# Nanobody variants against a Burkholderiales DUF4279 domain-containing protein

Target sequence: MQRHTLYAYVDGSDLEVVAASIEERLLLLAAAPGWVTSSPTVVNQKANVPGCRPGDLPDWDLGINLALPDPGAEPDGWFSDVERIAGQLAKLHAAFGREFVIGIADNVRGIAEDLFFIESDAPDLDRLRSAIGVRGG

Starting nanobody: QLQLQESGPGLVKPSETLSLTCTVSGGSVRLTLVYWGWIRQPPGKGLEWIGHINYYGFTYYEPSLENRVTISVDTSKNQFSLKLSSVTAADTAVYYCARIDTLVNNEHRGQGTLVTVSS

Predicted starting complex, target first:
């Protein structure tokens, strides 16, 4: 069982206009060669449940998952996978005006935590590295 | 560490409103990929999902309860709440608040609080 999954998803739920375009760009990213740890997976899951009130925006998970190596067992250059994702999200932010959240789901603790937001064209990669490095504590 | 604690009256009269609050500690209610929910267990029966809400207020309710239930979230107090109106004896149950993590497909449940509907 993989302990840590990095998730990187669109923040917010009003995605109807942009979802297909964002998904396409994420699929191209995930299919590209050169991933150090593992190939990431794209998620596009729109909630459609009875009981939504008229006019409510549906909950919508749109983003990318990356299995992270265990702390202490990271291969050389593993963080470049995270940088590639963050860089693409910054481009998507510039293109579509959407923000993204980056977080870690811990499959041993059974919990996810939001750690970093992509809200500019130039995310602070040193801060991102520090946020992601606080795993498995 | 994450803890969820239910609070509210343990006795409610028929036709009145059941009102419960869940206080979250060791984590924030403002989270992506998380639903904050209410579940109940009537005596001698299985668990029954009531509904849930995300941090920006998108709600999902059990259809049979939809007309009587309101779930809300207060991020400033790190709390979420349940109101169930027009209660009858059938609403007697142990009520649990829960955090539902959708990515890891897991549920973190509080200890539960018994609510009895009785005159």
């Amino acid at each position: 069982m993989q302990r840590h999954t990095l998730y990187a998803y669109v923040d917010g739920s009003d995605l109807e206009v942009v979802a297909a375009s964002i998904e396409e760009r994420l699929l191209l990213l995930a299919a590209a060669p050169g991933w150090v740890t593992s190939s990431p997976t794209v998620v596009n899951q729109k909630a459609n449940v009875p009981g939504c009130r008229p006019g409510d925006l549906p909950d919508w998970d749109l983003g990318i998952n990356l299995a992270l190596p265990d702390p202490g067992a990271e291969p050389d250059g593993w963080f470049s996978d995270v940088e590639r994702i963050a860089g693409q999200l910054a481009k998507l932010h510039a293109a579509f005006g959407r923000e993204f959240v980056i977080g870690i789901a811990d499959n041993v603790r059974g919990i996810a935590e939001d750690l970093f937001f992509i809200e500019s064209d130039a995310p602070d990669l040193d801060r991102l590295r520090s946020a992601i490095g606080v795993r498995g504590g | 560490q994450l803890q969820l604690q239910e609070s509210g009256p343990g006795l409610v009269k028929p036709s009145e409103t059941l009102s419960l609050t869940c206080t979250v500690s060791g984590g924030s209610v403002r989270l992506t990929l998380v639903y904050w929910g209410w579940i109940r267990q009537p005596p001698g029966k299985g668990l029954e999902w009531i509904g849930h809400i995300n941090y920006y207020g998108f709600t999902y309710y059990e259809p049979s309860l939809e007309n009587r239930v309101t779930i809300s979230v207060d991020t400033s107090k790190n709390q979420f709440s349940l109101k169930l109106s027009s209660v009858t004896a059938a609403d007697t149950a142990v009520y649990y608040c829960a955090r539902i993590d959708t990515l890891v497909n897991n549920e973190h449940r509080g200890q539960g609080t018994l609510v009895t509907v009785s005159s």

The site on the DUF4279 domain-containing protein spanned several strands and their neighbouring loops. The nanobody's CDR1 lay against target Y7, Y9 and V101 and reached the acidic D11, D59 and D114. CDR2 met the target loops around G12 and P58, while CDR3 ran along target G110, I111 and A112.

Binding outcomes were computed from predicted structures, and nothing was measured. Residues were numbered sequentially along each chain, not by an antibody scheme.

## 1. Y to H at position 60

In the starting nanobody, Y60 of CDR2 rested against target V49 and D59. The histidine mutant was a better predicted binder and became the running best. H60 kept the contact with V49 but no longer reached D59. A smaller polar ring may have fitted these loops more easily, though the contacts alone did not explain the gain.

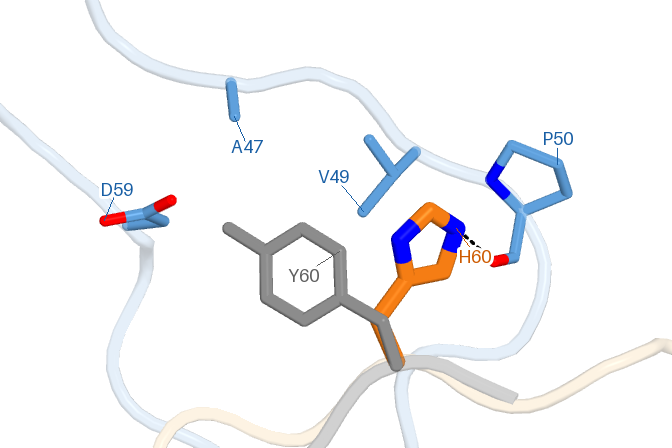
Y (gray) to H (orange) at position 60, with target A47, V49, P50 and D59 in blue. Throughout, dashed lines are the polar contacts of just the one model drawn; only those that persist from model to model count as bonds in the text.

## 2. R to S at position 99

R99 of CDR3 lay against target I111 and hydrogen-bonded to the backbone of A112. Serine was predicted to be strongly deleterious, and the swap was dropped. The mutant could not be placed reliably on the target. Serine was probably too short to replace either of arginine's interactions.

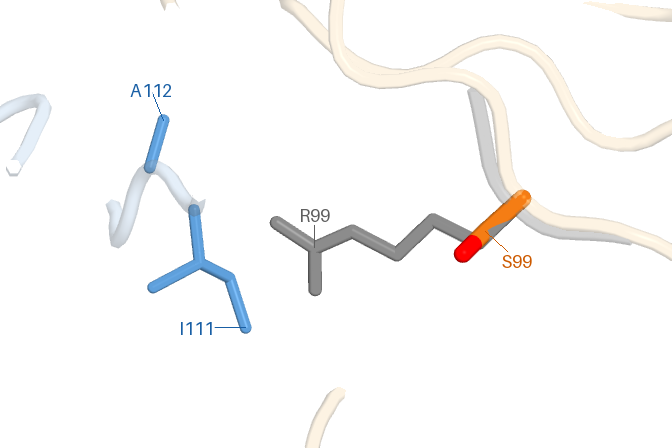
R to S at position 99, overlaid on the earlier design's pose beside target I111 and A112.

## 3. L to G at position 33

In CDR1, L33 sat against the target's aromatic Y7 and Y9. The glycine mutant underperformed badly in silico, so leucine stayed. No dependable binding pose emerged. Removing the side chain likely left the tyrosines uncovered and may also have loosened the loop.

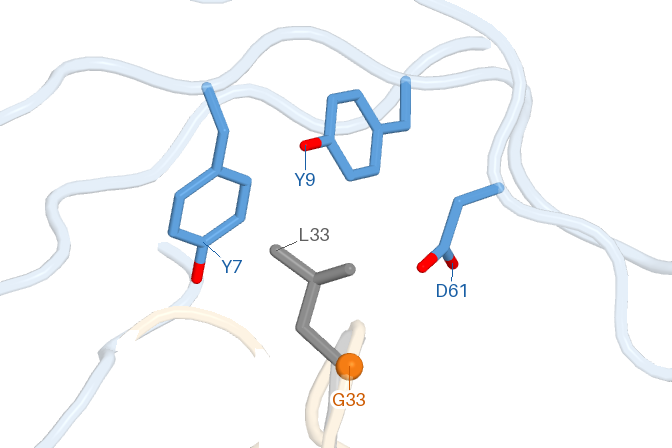
L to G at position 33, with target Y7, Y9 and D61.

## 4. D to L at position 101

D101 of CDR3 formed a hydrogen bond with the backbone of target A112. Leucine was expected to hurt greatly and was not kept. The model gave no trustworthy arrangement of the complex. Leucine resembles aspartate in shape but its side chain cannot accept a hydrogen bond, which suggested that the polar group mattered.

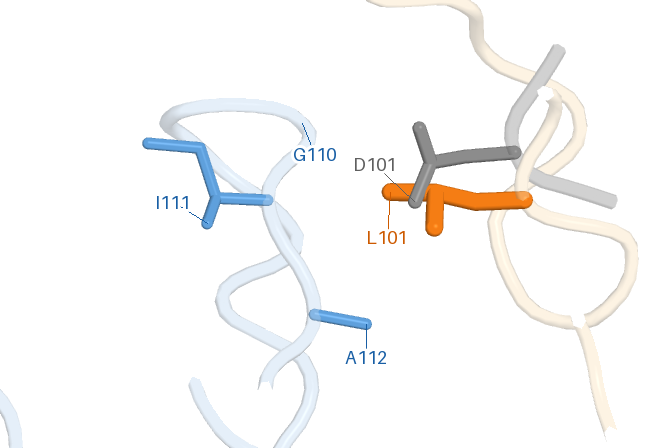
D to L at position 101, near target G110, I111 and A112.

## 5. D to I at position 101

This swap put a beta-branched side chain in place of the nanobody aspartate that bonded to target A112. The result was a far poorer predicted binder than the running best, and D101 remained. Its placement was uncertain. Like leucine, isoleucine offered the target backbone no polar partner, a plausible shared cause.

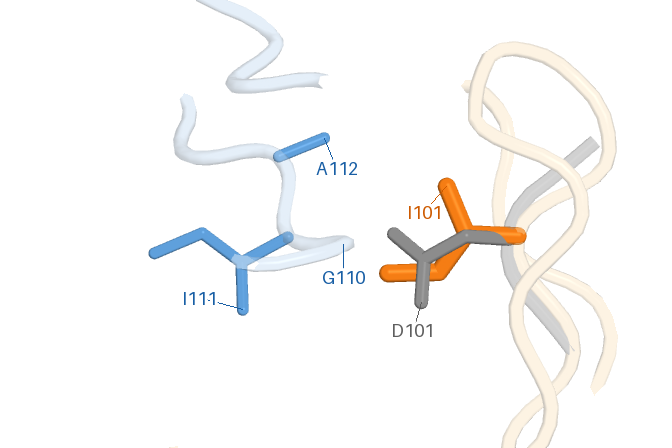
D to I at position 101, alongside target G110, I111 and A112.

## 6. Y to R at position 56

Y56 of CDR2 covered target loop residues G12 and S13. With arginine there, the mutant underperformed in silico and was set aside. Its pose was too uncertain to assign contacts. Although the target carried acidic residues nearby, a flexible positive side chain apparently could not stand in for a flat ring against this loop.

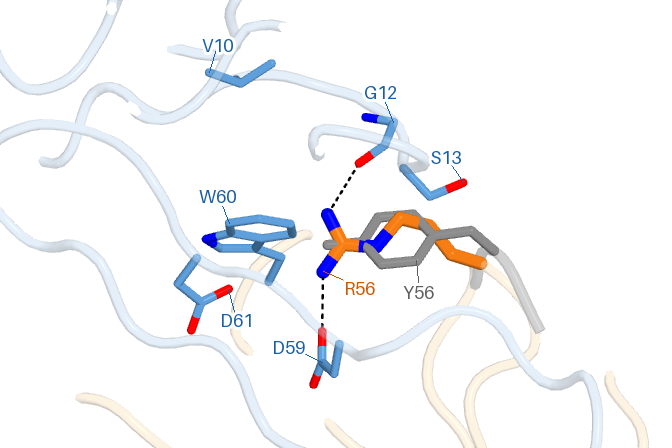
Y to R at position 56, with target G12, S13, D59 and W60 among the residues drawn.

## 7. L to I at position 31

L31 of CDR1 leaned on target D114. Its isomer isoleucine was predicted to be beneficial and joined H60 in the running best. I31 only grazed target A112, E113 and D114, and a backbone hydrogen bond from nanobody V69 to target R53 disappeared. These contacts did not account for the improvement; branching nearer the backbone may have steadied CDR1.

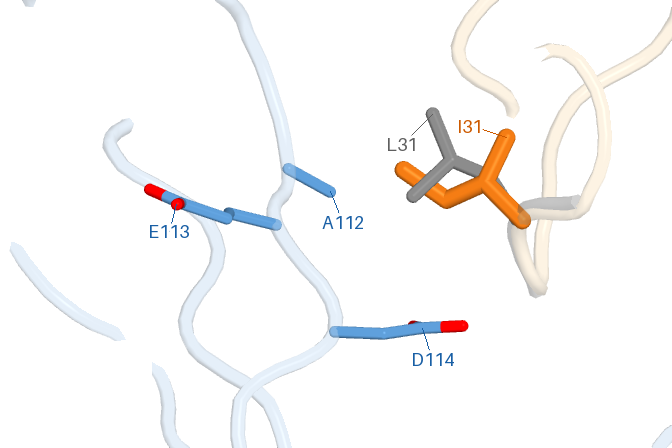
L to I at position 31, next to target A112, E113 and D114.

## 8. L to I at position 33

In the updated running best, L33 touched target Y7, Y9 and D61. Here isoleucine made a poorer predicted binder, and leucine was retained. I33 still met both tyrosines but exchanged target D61 for A112. Taken with the glycine mutant, this suggested that the position needed hydrophobic bulk and preferred it in leucine's shape.

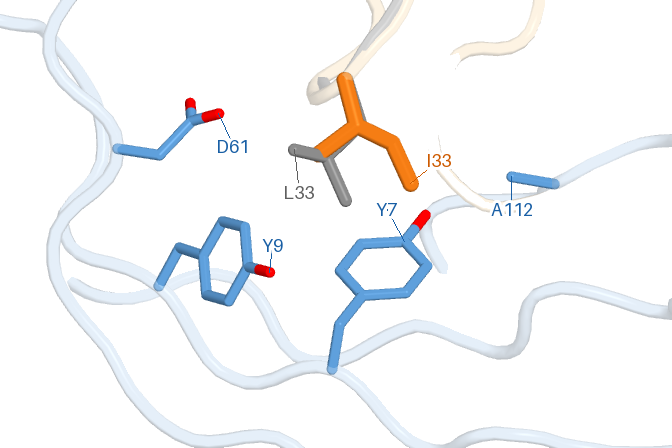
L to I at position 33, with target Y7, Y9, D61 and A112.

## 9. D to M at position 101

Nanobody D101 now contacted target I111 as well as bonding to the A112 backbone. Methionine was predicted to be highly deleterious and was discarded. No reliable complex was obtained. Even a flexible hydrophobic chain, which might have adapted to I111, seemed unable to make up for the carboxylate.

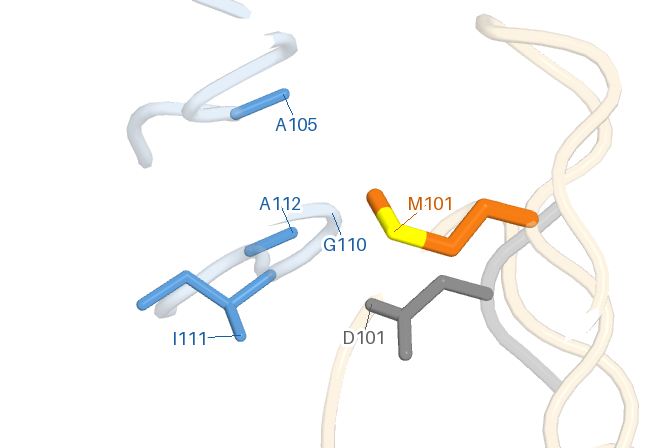
D to M at position 101, near target A105, G110, I111 and A112.

## 10. D to Y at position 101

Tyrosine brought a ring and a hydroxyl to the spot where nanobody D101 met target I111 and A112. This mutant underperformed the running best by a wide margin in silico, leaving aspartate in place. Its binding geometry was unresolved. Tyrosine can form hydrogen bonds, but its hydroxyl probably lay too far out to reproduce aspartate's.

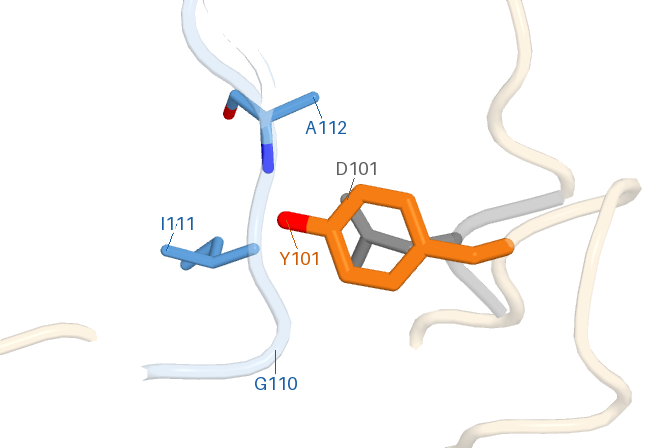
D to Y at position 101, superimposed on the earlier design's pose with target G110, I111 and A112.

## 11. R to M at position 99

Nanobody R99 still lay along target I111 and bonded to the A112 backbone. Swapping in methionine was expected to hurt severely, so arginine stayed. The prediction did not settle on a credible pose. Serine had been polar but short, and methionine was long but nonpolar, so the position likely required both reach and a hydrogen-bond donor, and perhaps the charge too.

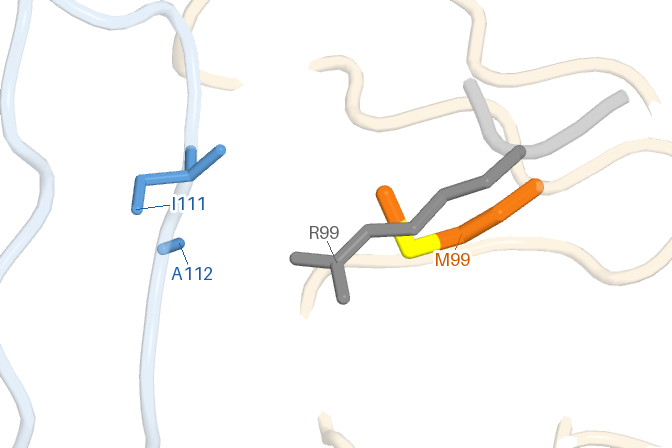
R to M at position 99, beside target I111 and A112.

## 12. V to F at position 104

V104 of CDR3 nestled among target A105, N107, G110 and I111. Phenylalanine gave a much poorer predicted binder and was not carried forward. The mutant's contacts could not be read with confidence. A space that suited valine was probably too tight for an aromatic ring.

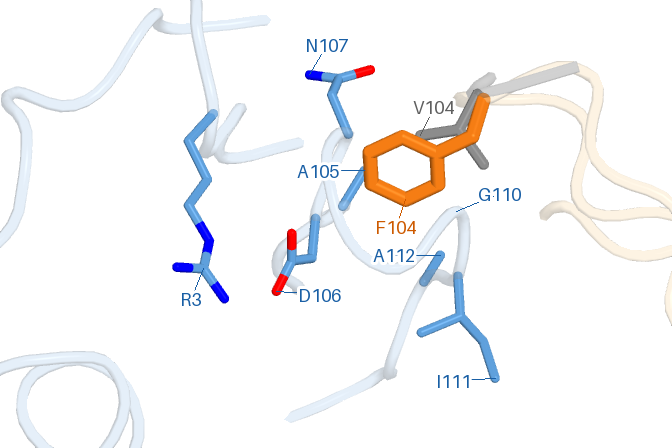
V to F at position 104, overlaid on the earlier design's pose near target A105, N107, G110 and I111.

## 13. Y to Q at position 35

Y35 of CDR1 both pressed against target D59 and hydrogen-bonded to it. The swap was predicted to be strongly deleterious, and tyrosine was kept. Q35 preserved the hydrogen bond but not the packing. Elsewhere, nanobody T32 lost contact with target Y7, nanobody V104 left target A105, and nanobody Y55 lost its bond to the target G12 backbone. The ring may therefore have helped to seat all three CDRs.

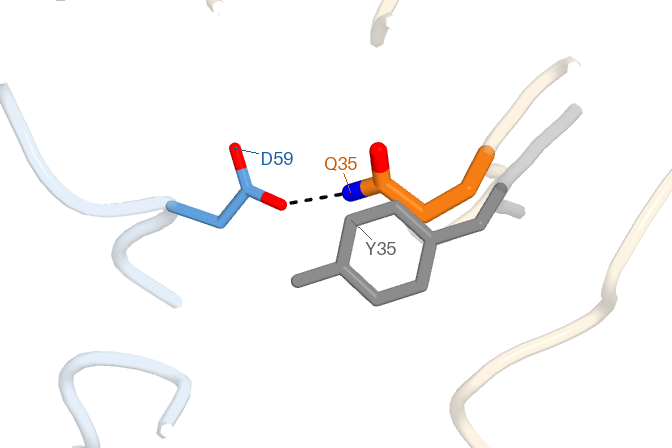
Y to Q at position 35, with target D59.

## 14. F to Y at position 58

F58 of CDR2 touched target A47, V49, C52, P58 and D59. Adding a hydroxyl was predicted to be roughly neutral, and the running best kept phenylalanine. Y58 held on to C52, P58 and D59 only. The backbone bond from nanobody V69 to target R53 returned, while nanobody N54 lost its bond to target D59. These gains and losses may have cancelled out.

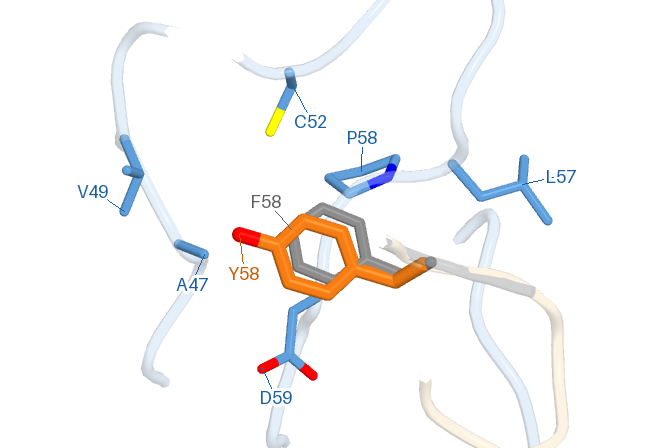
F to Y at position 58, among target A47, V49, C52, L57, P58 and D59.

## 15. T to I at position 32

T32 of CDR1 contacted target Y7 and V101 and made both backbone and side-chain hydrogen bonds to D114. The isoleucine mutant outperformed the running best in silico and replaced it. I32 gave up the side-chain bond but kept the other contacts and added target Y9, while nanobody I31 settled against D114. Fuller hydrophobic coverage of the tyrosines probably outweighed the lost bond.

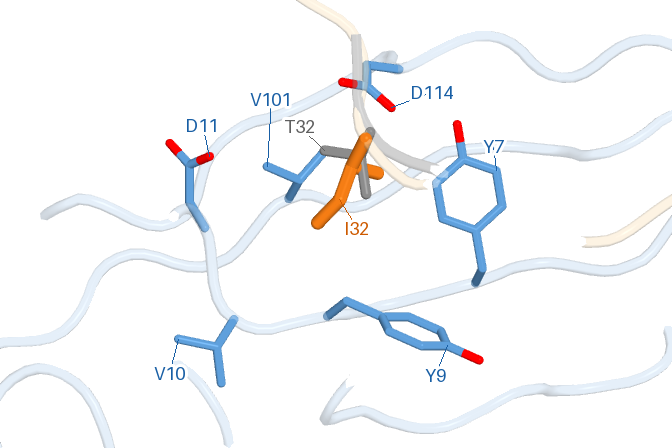
T to I at position 32, with target residues including Y7, Y9, V101 and D114.

## The overall best design

The best design combined L to I at position 31, T to I at position 32 and Y to H at position 60. It was a far better predicted binder than the start, and its interface was modelled with confidence.

Final nanobody: QLQLQESGPGLVKPSETLSLTCTVSGGSVRIILVYWGWIRQPPGKGLEWIGHINYYGFTHYEPSLENRVTISVDTSKNQFSLKLSSVTAADTAVYYCARIDTLVNNEHRGQGTLVTVSS

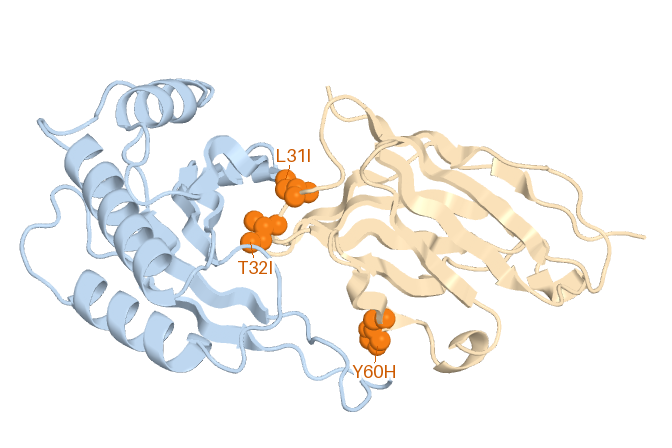
The whole final complex, with the target pale blue, the nanobody pale orange and the swapped side chains I31, I32 and H60 as orange spheres.

## What this target wants from a binder

In CDR1, the predictions favored aliphatic side chains over the target's Y7, Y9 and V101 patch, with isoleucine at 32 and leucine at 33. Shape mattered locally, since isoleucine was preferred to leucine at 31 but not at 33. Position 35 favored tyrosine against target D59, where a hydrogen bond alone appeared insufficient.

In CDR2, they favored tyrosine at 56 against target G12 and S13, accepted phenylalanine or tyrosine at 58, and preferred histidine to tyrosine at 60.

CDR3 tolerated none of the swaps tried. The predictions favored R99 and D101, both bonded to the target A112 backbone, and a compact valine at 104. The modelled salt bridge from nanobody R30 to target D11, and the bonds from nanobody N106 and H108 to the target G110 backbone, appeared in both the starting and final designs but were never tested.

The changes to avoid most, by predicted cost, were replacing the charged backbone partners at 99 and 101, putting a bulky ring at 104, and removing the side chain at 33 or the ring at 35.